The starting design was a 65-residue minibinder that lay with its second and third helices against a pentapeptide repeat-containing protein from Cyanophyceae, at a site made mostly of loops. All structures and binding changes described here were predicted by a computational model rather than observed.

Target sequence: MLDRHERARLSLIINGGKRLPLIRRDIMFSSGATELLERYATGVRDFSRANLRAIVLKQANLRGINLQDADLGDANLLNADLMEADLSSANLSHASLQKADLTQANLESATLHKADMREAKLHGTRLCGADLREVNLSNADLRDADLKGATLSGADLLHASFYRANLGGADLRGADLFQVHLKDAYFDDKTQFDPGFDPIALKMQRSG

Starting binder sequence: MITDEEAKRQIKTPFGRWALRQAIMRLEKEGYLERYSPEELREIILEVLKAFLAYLFGVPYEPSQ

Modelled complex:
């Protein structure tokens, strides 16, 4: 990754009017969406631990891809097909996942802090222990998702559906629950709500 | 079916105060707090709160004129 000093040095090289093949190849490899998609098309599925920061994969078919422990910070996954993908422990901070299909994906222990997941399909998705602080999940479909122990503080949940989702142990303090659909979502004694929230009034179900 | 009087009664309860905070948070995200005078905001917040309470209690919402 380029820090501030490396960016300044690269700017000096560019201002000199010459292309340095090594530096340009390094930048191309770090942004390697074309290479990833070519390998995926040949049947490669294991991209675990890959450094894919800021990669552009919008509308990509990534069904069943293994991105366990990958770094996808700031990635553009708008409208991507990630059905049944393994994204466990991946870094998706600040990623764009708007309208992405994550149905049945594994996002256990993933970091999604400040990700944009508006209108994402998360039906049956595993999100146990995920960091969803300040995520935008407005209009997302989380029906049957497993969010046990997930952190949702500061999340925008406007019109999100948690029908039959598991929120046991989840932290919902500071979340925007305006017009959220929590019918038949499960909560337990460890689930954390803001003062005055009444899960029974929202038709949630106590589990265990 | 939530009147002004009923909404004002509800915000004396912990659940009603929670609902009020949700309404204000939503309006802040939509930029209303910067666009309107305090007097206009009071009316807007009350209408949004009444709509939200109607949603939470499962009753029809009928806006004030």
């Amino acid at each position: 990754m380029l820090d501030r000093h490396e960016r300044a040095r690269l700017s000096l090289i560019i201002n000199g009017g010459k292309r340095l093949p090594l530096i340009r190849r390094d930048i191309m490899f770090s942004s390697g969406a074309t290479e990833l998609l070519e390998r995926y098309a040949t049947g490669v599925r294991d991209f675990s631990r890959a450094n894919l920061r800021a990669i552009v994969l919008k509308q990509a078919n990534l069904r069943g891809i293994n991105l366990q422990d990958a770094d996808l910070g700031d990635a553009n996954l708008l409208n991507a097909d990630l059905m049944e993908a393994d994204l466990s422990s991946a870094n998706l901070s600040h990623a764009s996942l708007q309208k992405a299909d994550l149905t049945q994906a594994n996002l256990e222990s993933a970091t999604l802090h400040k990700a944009d997941m508006r209108e994402a399909k998360l039906h049956g998705t595993r999100l146990c222990g995920a960091d969803l602080r300040e995520v935008n999940l407005s209009n997302a479909d989380l029906r049957d998702a497993d969010l046990k122990g997930a952190t949702l503080s500061g999340a925008d949940l406007l019109h999100a559906s948690f029908y039959r989702a598991n929120l046991g142990g989840a932290d919902l303090r500071g979340a925007d629950l305006f017009q959220v659909h929590l019918k038949d979502a499960y909560f337990d004694d460890k689930t954390q709500f803001d003062p005055g929230f009444d899960p029974i009034a929202l038709k949630m179900q106590r589990s265990g | 079916m939530i009147t002004d009087e009923e909404a004002k009664r509800q915000i004396k309860t912990p659940f009603g105060r929670w609902a009020l905070r949700q309404a204000i948070m939503r309006l802040e995200k939509e930029g209303y707090l910067e666009r309107y005078s305090p007097e206009e905001l009071r009316e807007i917040i009350l209408e949004v709160l009444k709509a939200f309470l109607a949603y939470l209690f499962g009753v029809p919402y009928e806006p004030s004129q």

On binder helix 2, F15 rested against target D198, A201 and L202, and W18 against L177, G196 and F197. Binder R21 and Q22 hydrogen-bonded to the target backbone at P195 and L177, respectively. Further along, binder R26 and K29 each formed salt bridges with target D156 and D176, while M25 leaned on D176. From helix 3, binder V48 met target F178, F52 covered F178 and Q179, Y55 engaged Q179 and the backbone of V180, and L56 touched L202. Each step mutated the incumbent, the best design up to that point.

## Step 1: P14Y+Q22I

Swapping in P14Y+Q22I gave a far weaker predicted binder. On binder helix 2, P14 had only grazed target G196, while Q22 had bonded to the backbone of target L177. The variant could not be placed reliably on the target. Isoleucine cannot make that side-chain hydrogen bond and tyrosine adds considerable bulk, but neither mutation could be blamed individually.

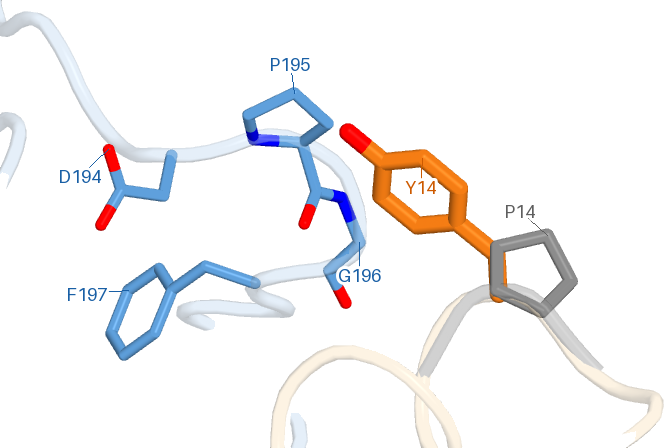
P14Y near target D194, P195, G196 and F197, with the variant laid onto the earlier pose, the old side chain in gray, the new one in orange and target residues in blue. Only one of the repeated predictions is pictured each time, with dashes for its possible hydrogen bonds; a bond that most other predictions lack is treated as absent in the text.

## Step 2: A51K

Benchmarked against the incumbent, A51K ranked higher for predicted binding. The alanine, on binder helix 3, had made no consistent contact, whereas the lysine just reached target Q179. A long, charged side chain may suit the surroundings of that polar glutamine, although so light a contact hardly explained the gain. A51K was carried forward.

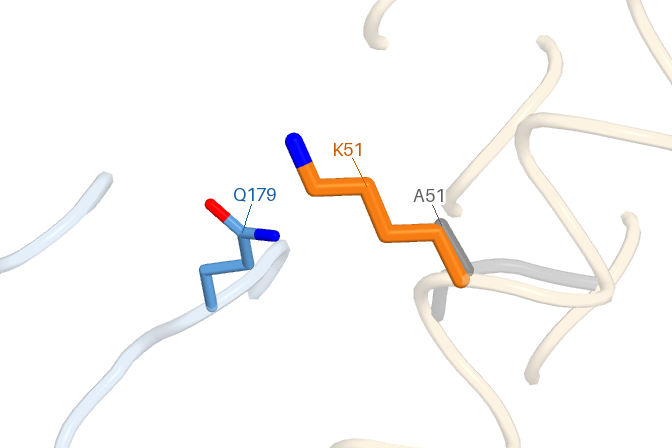
A51K beside target Q179.

## Step 3: Q22M

With Q22M, predicted affinity improved. In the incumbent, binder Q22 only brushed target A175, D176, L177, F178 and D194, without the hydrogen bond it had made in the starting design. Methionine settled against D176 and L177. Its flexible, unbranched chain probably fitted this loop surface while avoiding the cost of burying an unpaired amide. The mutation was kept.

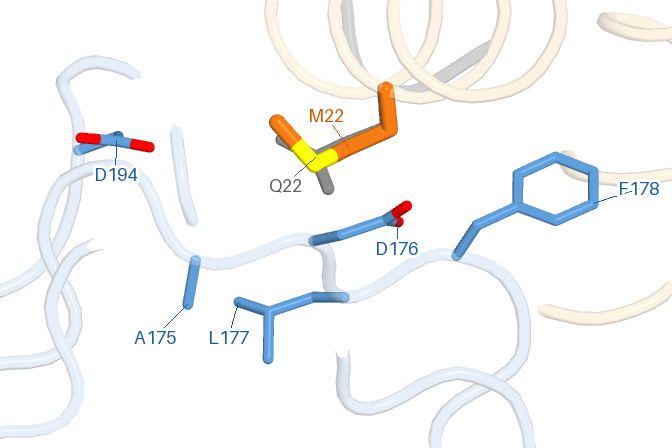
Q22M among target A175, D176, L177, F178 and D194.

## Step 4: K29G

Per the model, K29G probably lowered affinity for the target. The lysine on binder helix 2 had formed salt bridges with target D156 and D176 and lain against the latter, and glycine kept no lasting contact. The loss probably reflected the removal of a polar partner for this acidic patch, perhaps compounded by glycine's tendency to loosen helices.

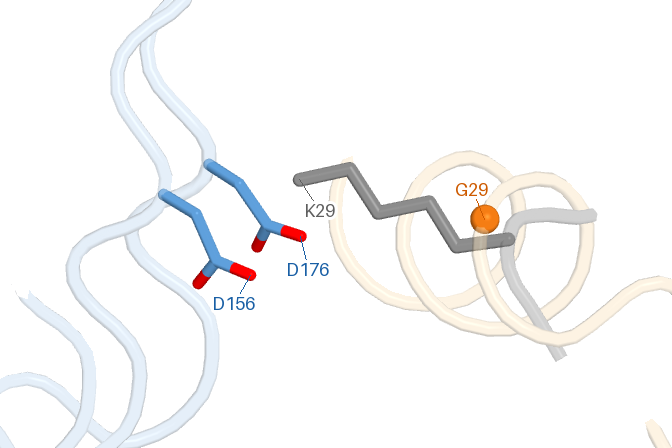
K29G opposite target D156 and D176.

## Step 5: F52V

With F52V swapped in, the binder was predicted to end up much weaker. The phenylalanine on binder helix 3 had covered target F178 and Q179, and with valine no dependable binding arrangement emerged. Valine is hydrophobic too, but it is short and branches at the β-carbon, next to the backbone, so it probably could not reach across the same surface.

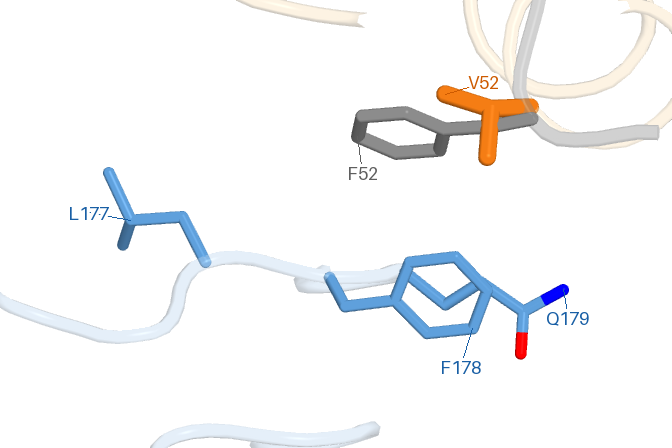
F52V with target L177, F178 and Q179.

## Step 6: R26L

Compared with the incumbent, R26L ranked far lower for computed binding. The arginine on binder helix 2 had done two jobs, pairing its charge with target D156 and D176 while resting against L158 and F178. The leucine variant's position on the target was uncertain. Leucine offers nonpolar surface but nothing for the aspartates, which suggested that charge and reach mattered here.

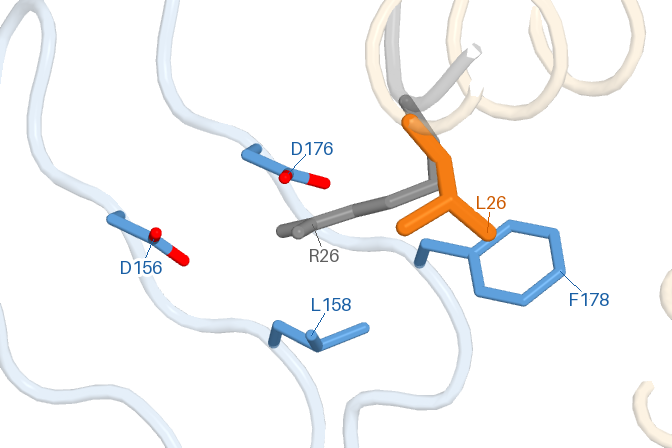
R26L with target D156, L158, D176 and F178.

## Step 7: A23Y

For A23Y, expected affinity was severely compromised. The alanine on binder helix 2 had sat just within reach of target F178, and the tyrosine variant yielded no trustworthy complex. Because binder R26, V48 and F52 already surrounded that target ring, there may have been no room for another large side chain.

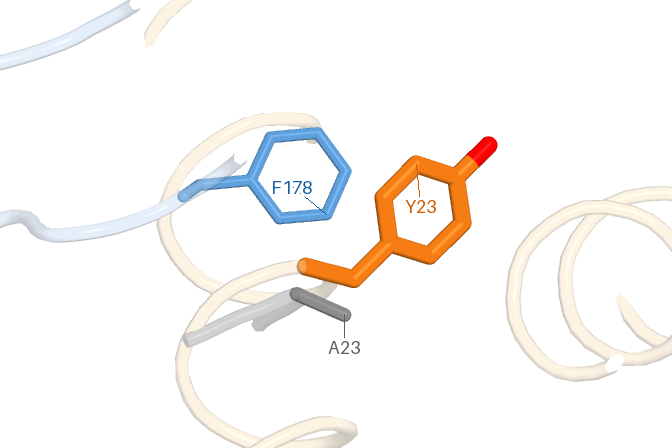
A23Y next to target F178.

## Step 8: F15I

According to the model, F15I probably lowered affinity sharply. Binder F15 had lain against target D198 and the helical residues A201 and L202, and its replacement left the binding mode unresolved. The broad, flat ring seemed to cover this largely nonpolar patch in a way that compact, branched isoleucine could not.

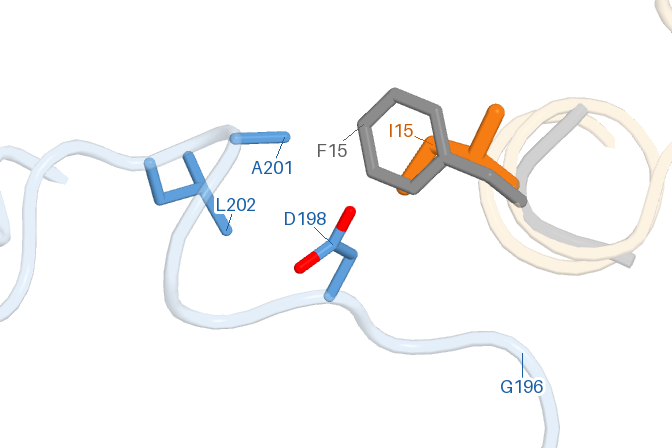
F15I facing target G196, D198, A201 and L202.

## Step 9: R21E+L56G

Introducing R21E+L56G left a far weaker binder in the prediction, with no reliable placement. Binder R21 had hydrogen-bonded to the backbone of target P195, and binder L56 had contacted target L202. Glutamate cannot donate a hydrogen bond to a backbone carbonyl, and glycine has no side chain to set against a leucine. Either loss, or both, could have been responsible.

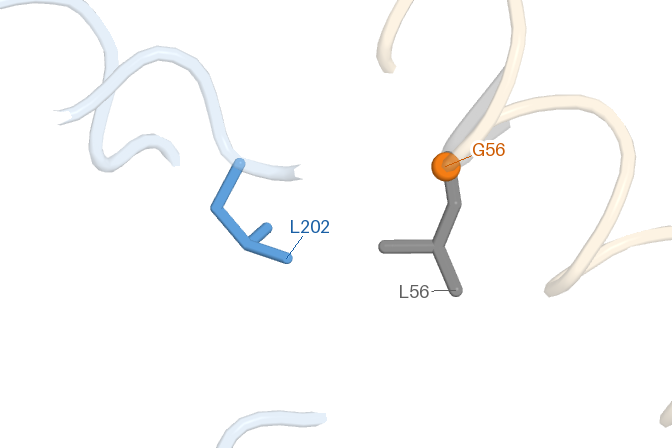
L56G near target L202, with the variant superimposed on the earlier pose.

## Step 10: F52N

Set against the incumbent, F52N ranked lower for predicted binding, though the drop was less severe than with valine. The asparagine still touched target F178 and exchanged packing against Q179 for a hydrogen bond to its backbone.

Other contacts shifted as well. Binder M22, Y55 and F57 gained packing against target F178, H159 and A201, respectively. However, binder K29 no longer packed against target D176, and Y55 lost its hydrogen bonds to the target backbone at Q179 and V180. The new contacts apparently did not make up for these losses and the missing ring, and F52 was retained.

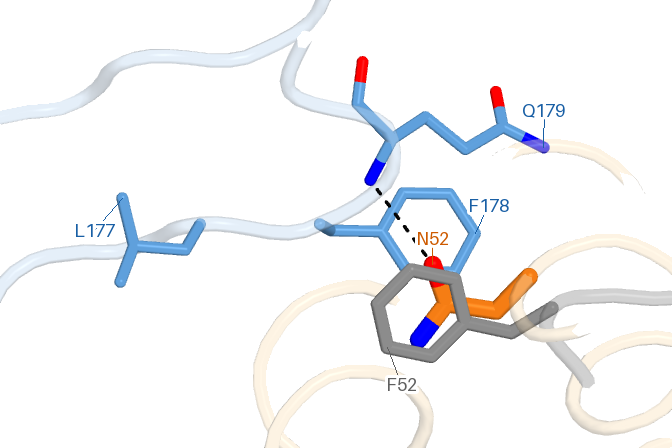
F52N alongside target L177, F178 and Q179.

## Step 11: F52I

Computed affinity for F52I was heavily compromised. Where binder F52 had spanned target F178 and Q179, isoleucine gave no well-defined interface. Both β-branched hydrophobic residues had now fared worse than polar asparagine. Shape therefore seemed to count for more than hydrophobicity alone, since asparagine, like phenylalanine, branches one carbon further from the helix backbone.

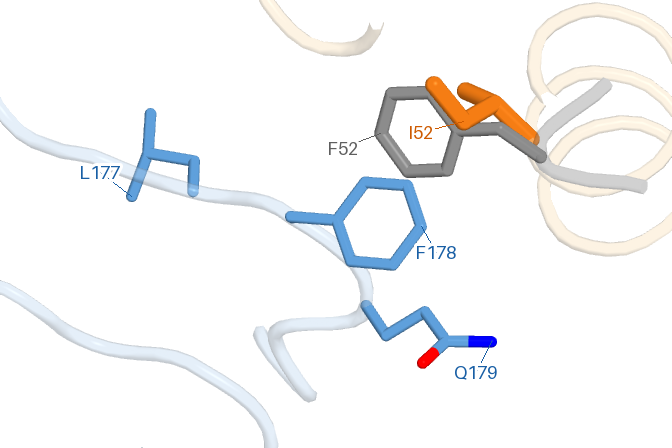
F52I opposite target L177, F178 and Q179.

## Step 12: W18I

The model indicated that W18I probably caused a large fall in affinity. The tryptophan on binder helix 2 had stretched across target L177, G196 and F197, and the variant could not be positioned with confidence. A glycine leaves the target backbone accessible to a flat ring, and isoleucine probably lacked the area to cover it.

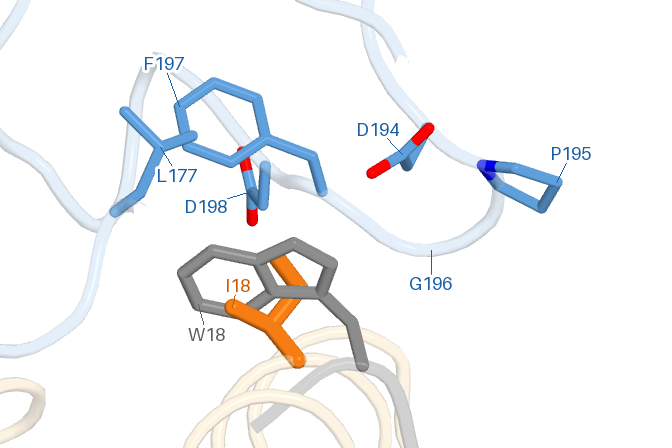
W18I overlaid on the earlier pose, with target L177 and D194 through D198.

## Step 13: W18Y

Swapping in W18Y also produced a much weaker predicted binder. Tyrosine preserved aromatic character, yet no credible arrangement replaced the tryptophan's contacts with target L177, G196 and F197. Together with W18I, this suggested that the site favored the size and shape of tryptophan's fused rings.

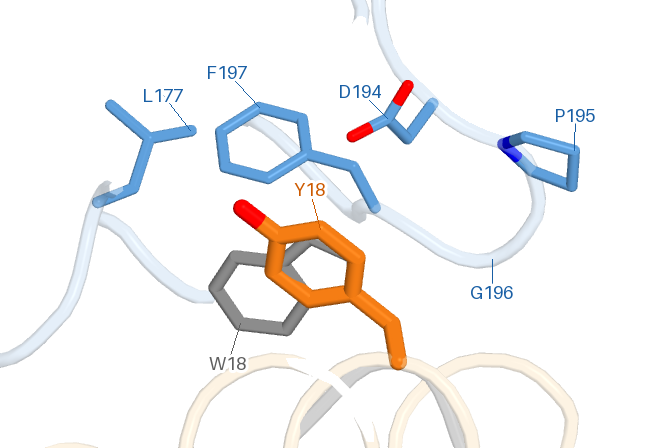
W18Y overlaid on the earlier pose, with target L177 and D194 through F197.

## Step 14: L33F+Y55F

Benchmarked against the incumbent, L33F+Y55F ranked higher for modelled binding. Position 33, in a binder loop, made no persistent target contact before or after. On helix 3, binder Y55 had hydrogen-bonded to target H181 and to the backbone of Q179 and V180, besides resting on Q179 and H181. Phenylalanine gave up those bonds and lay against Q179, V180 and H181.

The hydroxyl thus appeared dispensable, perhaps because its bonds only repaid the cost of taking it out of water. An indirect contribution from L33F could not be excluded, and both mutations were carried forward.

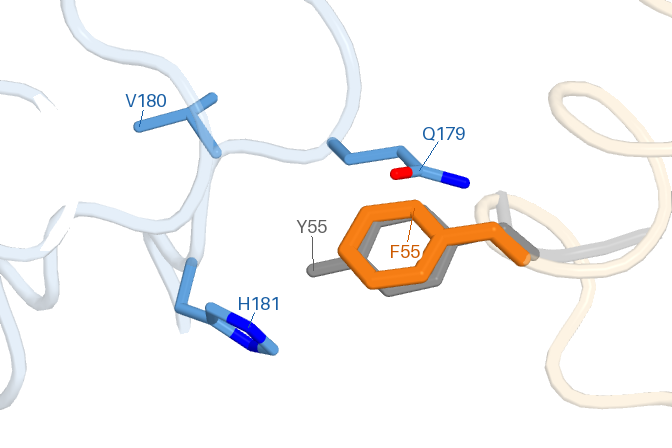
Y55F against target Q179, V180 and H181.

## Step 15: R21I+M22R

With R21I+M22R, predicted affinity was greatly reduced, and the binder's placement became uncertain. Isoleucine could not reproduce the hydrogen bond from binder R21 to the backbone of target P195. Arginine put a bulky charged group where binder M22 had fitted against target D176 and L177, possibly too snug a space despite the nearby acid. As in step 9, the effect of losing R21 could not be separated from that of the accompanying mutation.

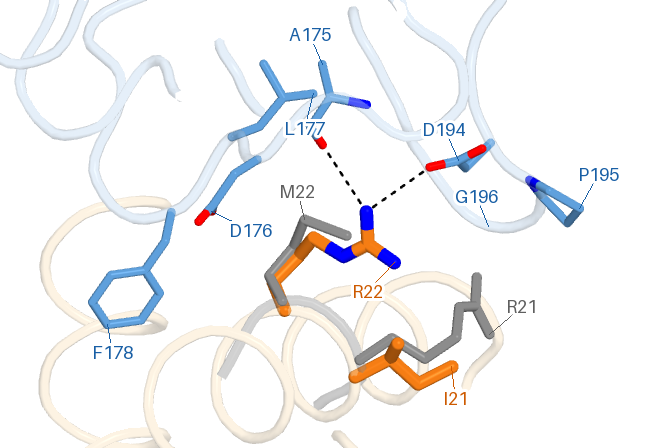
R21I+M22R with target A175 through F178 and D194 through G196.

## Step 16: K29N+V48F

Per the model, K29N+V48F probably boosted affinity for the target. Binder position 29 traded its salt bridges with target D156 and D176 for a hydrogen bond to D176, so asparagine, unlike glycine, maintained a polar link to the acidic patch. On helix 3, binder F48 contacted target F178 as valine had, and its ring may have offered a broader aromatic surface. Neither mutation was tested alone, so the gain belonged to the pair, and both were kept.

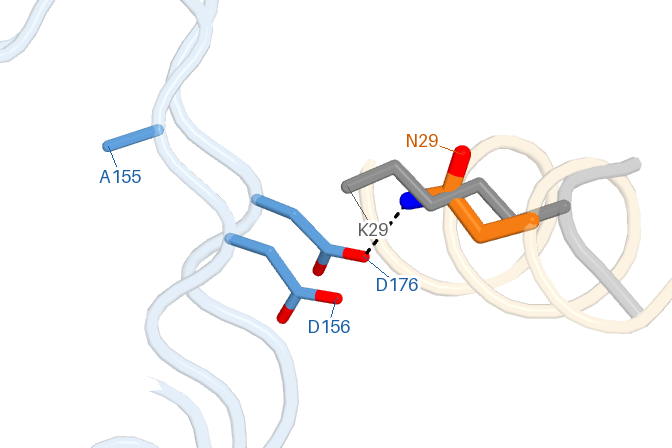
K29N near target A155, D156 and D176.

## Step 17: M22F

Once M22F was swapped in, the binder was expected to be far weaker. The methionine on binder helix 2 had nestled against target D176 and L177, whereas the phenylalanine variant had no convincing bound position. A rigid ring probably could not adapt to a space that accommodated the slimmer glutamine and methionine. The incumbent stood.

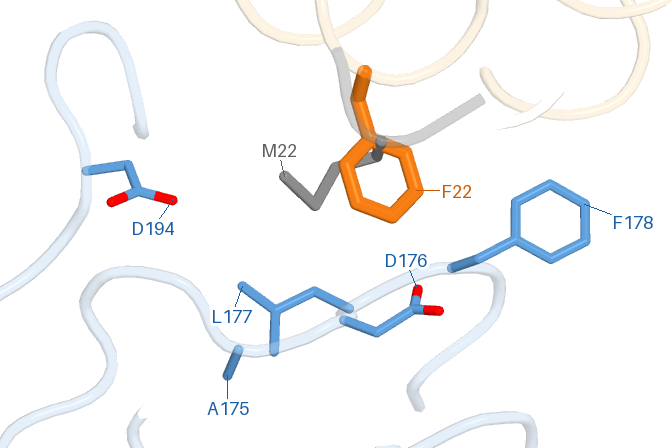
M22F among target A175, D176, L177, F178 and D194.

## The resulting design and the target's preferences

The best design overall came from step 16 and carried Q22M+K29N+L33F+V48F+A51K+Y55F. It ranked far above the starting design for predicted binding, and its interface was modelled with confidence.

Final binder sequence: MITDEEAKRQIKTPFGRWALRMAIMRLENEGYFERYSPEELREIILEFLKKFLAFLFGVPYEPSQ

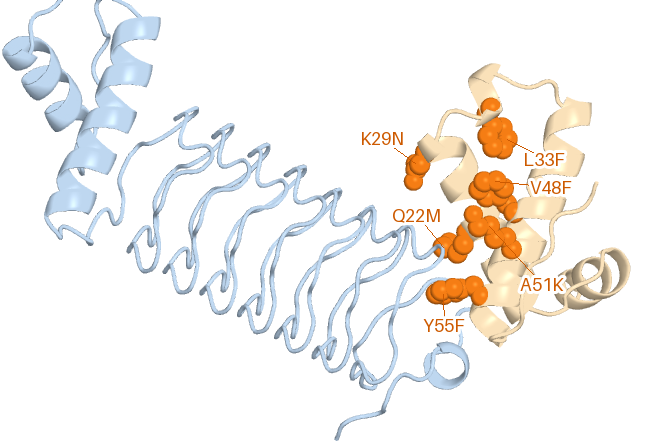
The whole final complex, with the target in pale blue, the binder in pale orange and the side chains that differ from the start as orange spheres.

On binder helix 2, the predictions favored phenylalanine at 15 against target D198, A201 and L202, tryptophan at 18 across L177, G196, F197 and L202, and flexible methionine at 22 against D176 and L177. The target's acidic D156 and D176 were best served by arginine at binder position 26, supported by a hydrogen-bond donor at 29 that did not have to be charged, at least alongside F48. On helix 3, they favored phenylalanines at 48, 52 and 55 along the target loop from F178 to H181, with lysine at 51 on the edge. Among those rings, only F52 was tested in isolation. Binder R21, M25 and L56 kept their contacts in the final design, but their individual worth was not established.

The predictions disfavored shrinking the binder's aromatic residues at 15, 18 and 52, whether to β-branched side chains or, at 18, even to tyrosine. They also argued against placing rings at 22 or 23, replacing R26 with a nonpolar residue, and leaving position 29 with no side chain to meet target D176.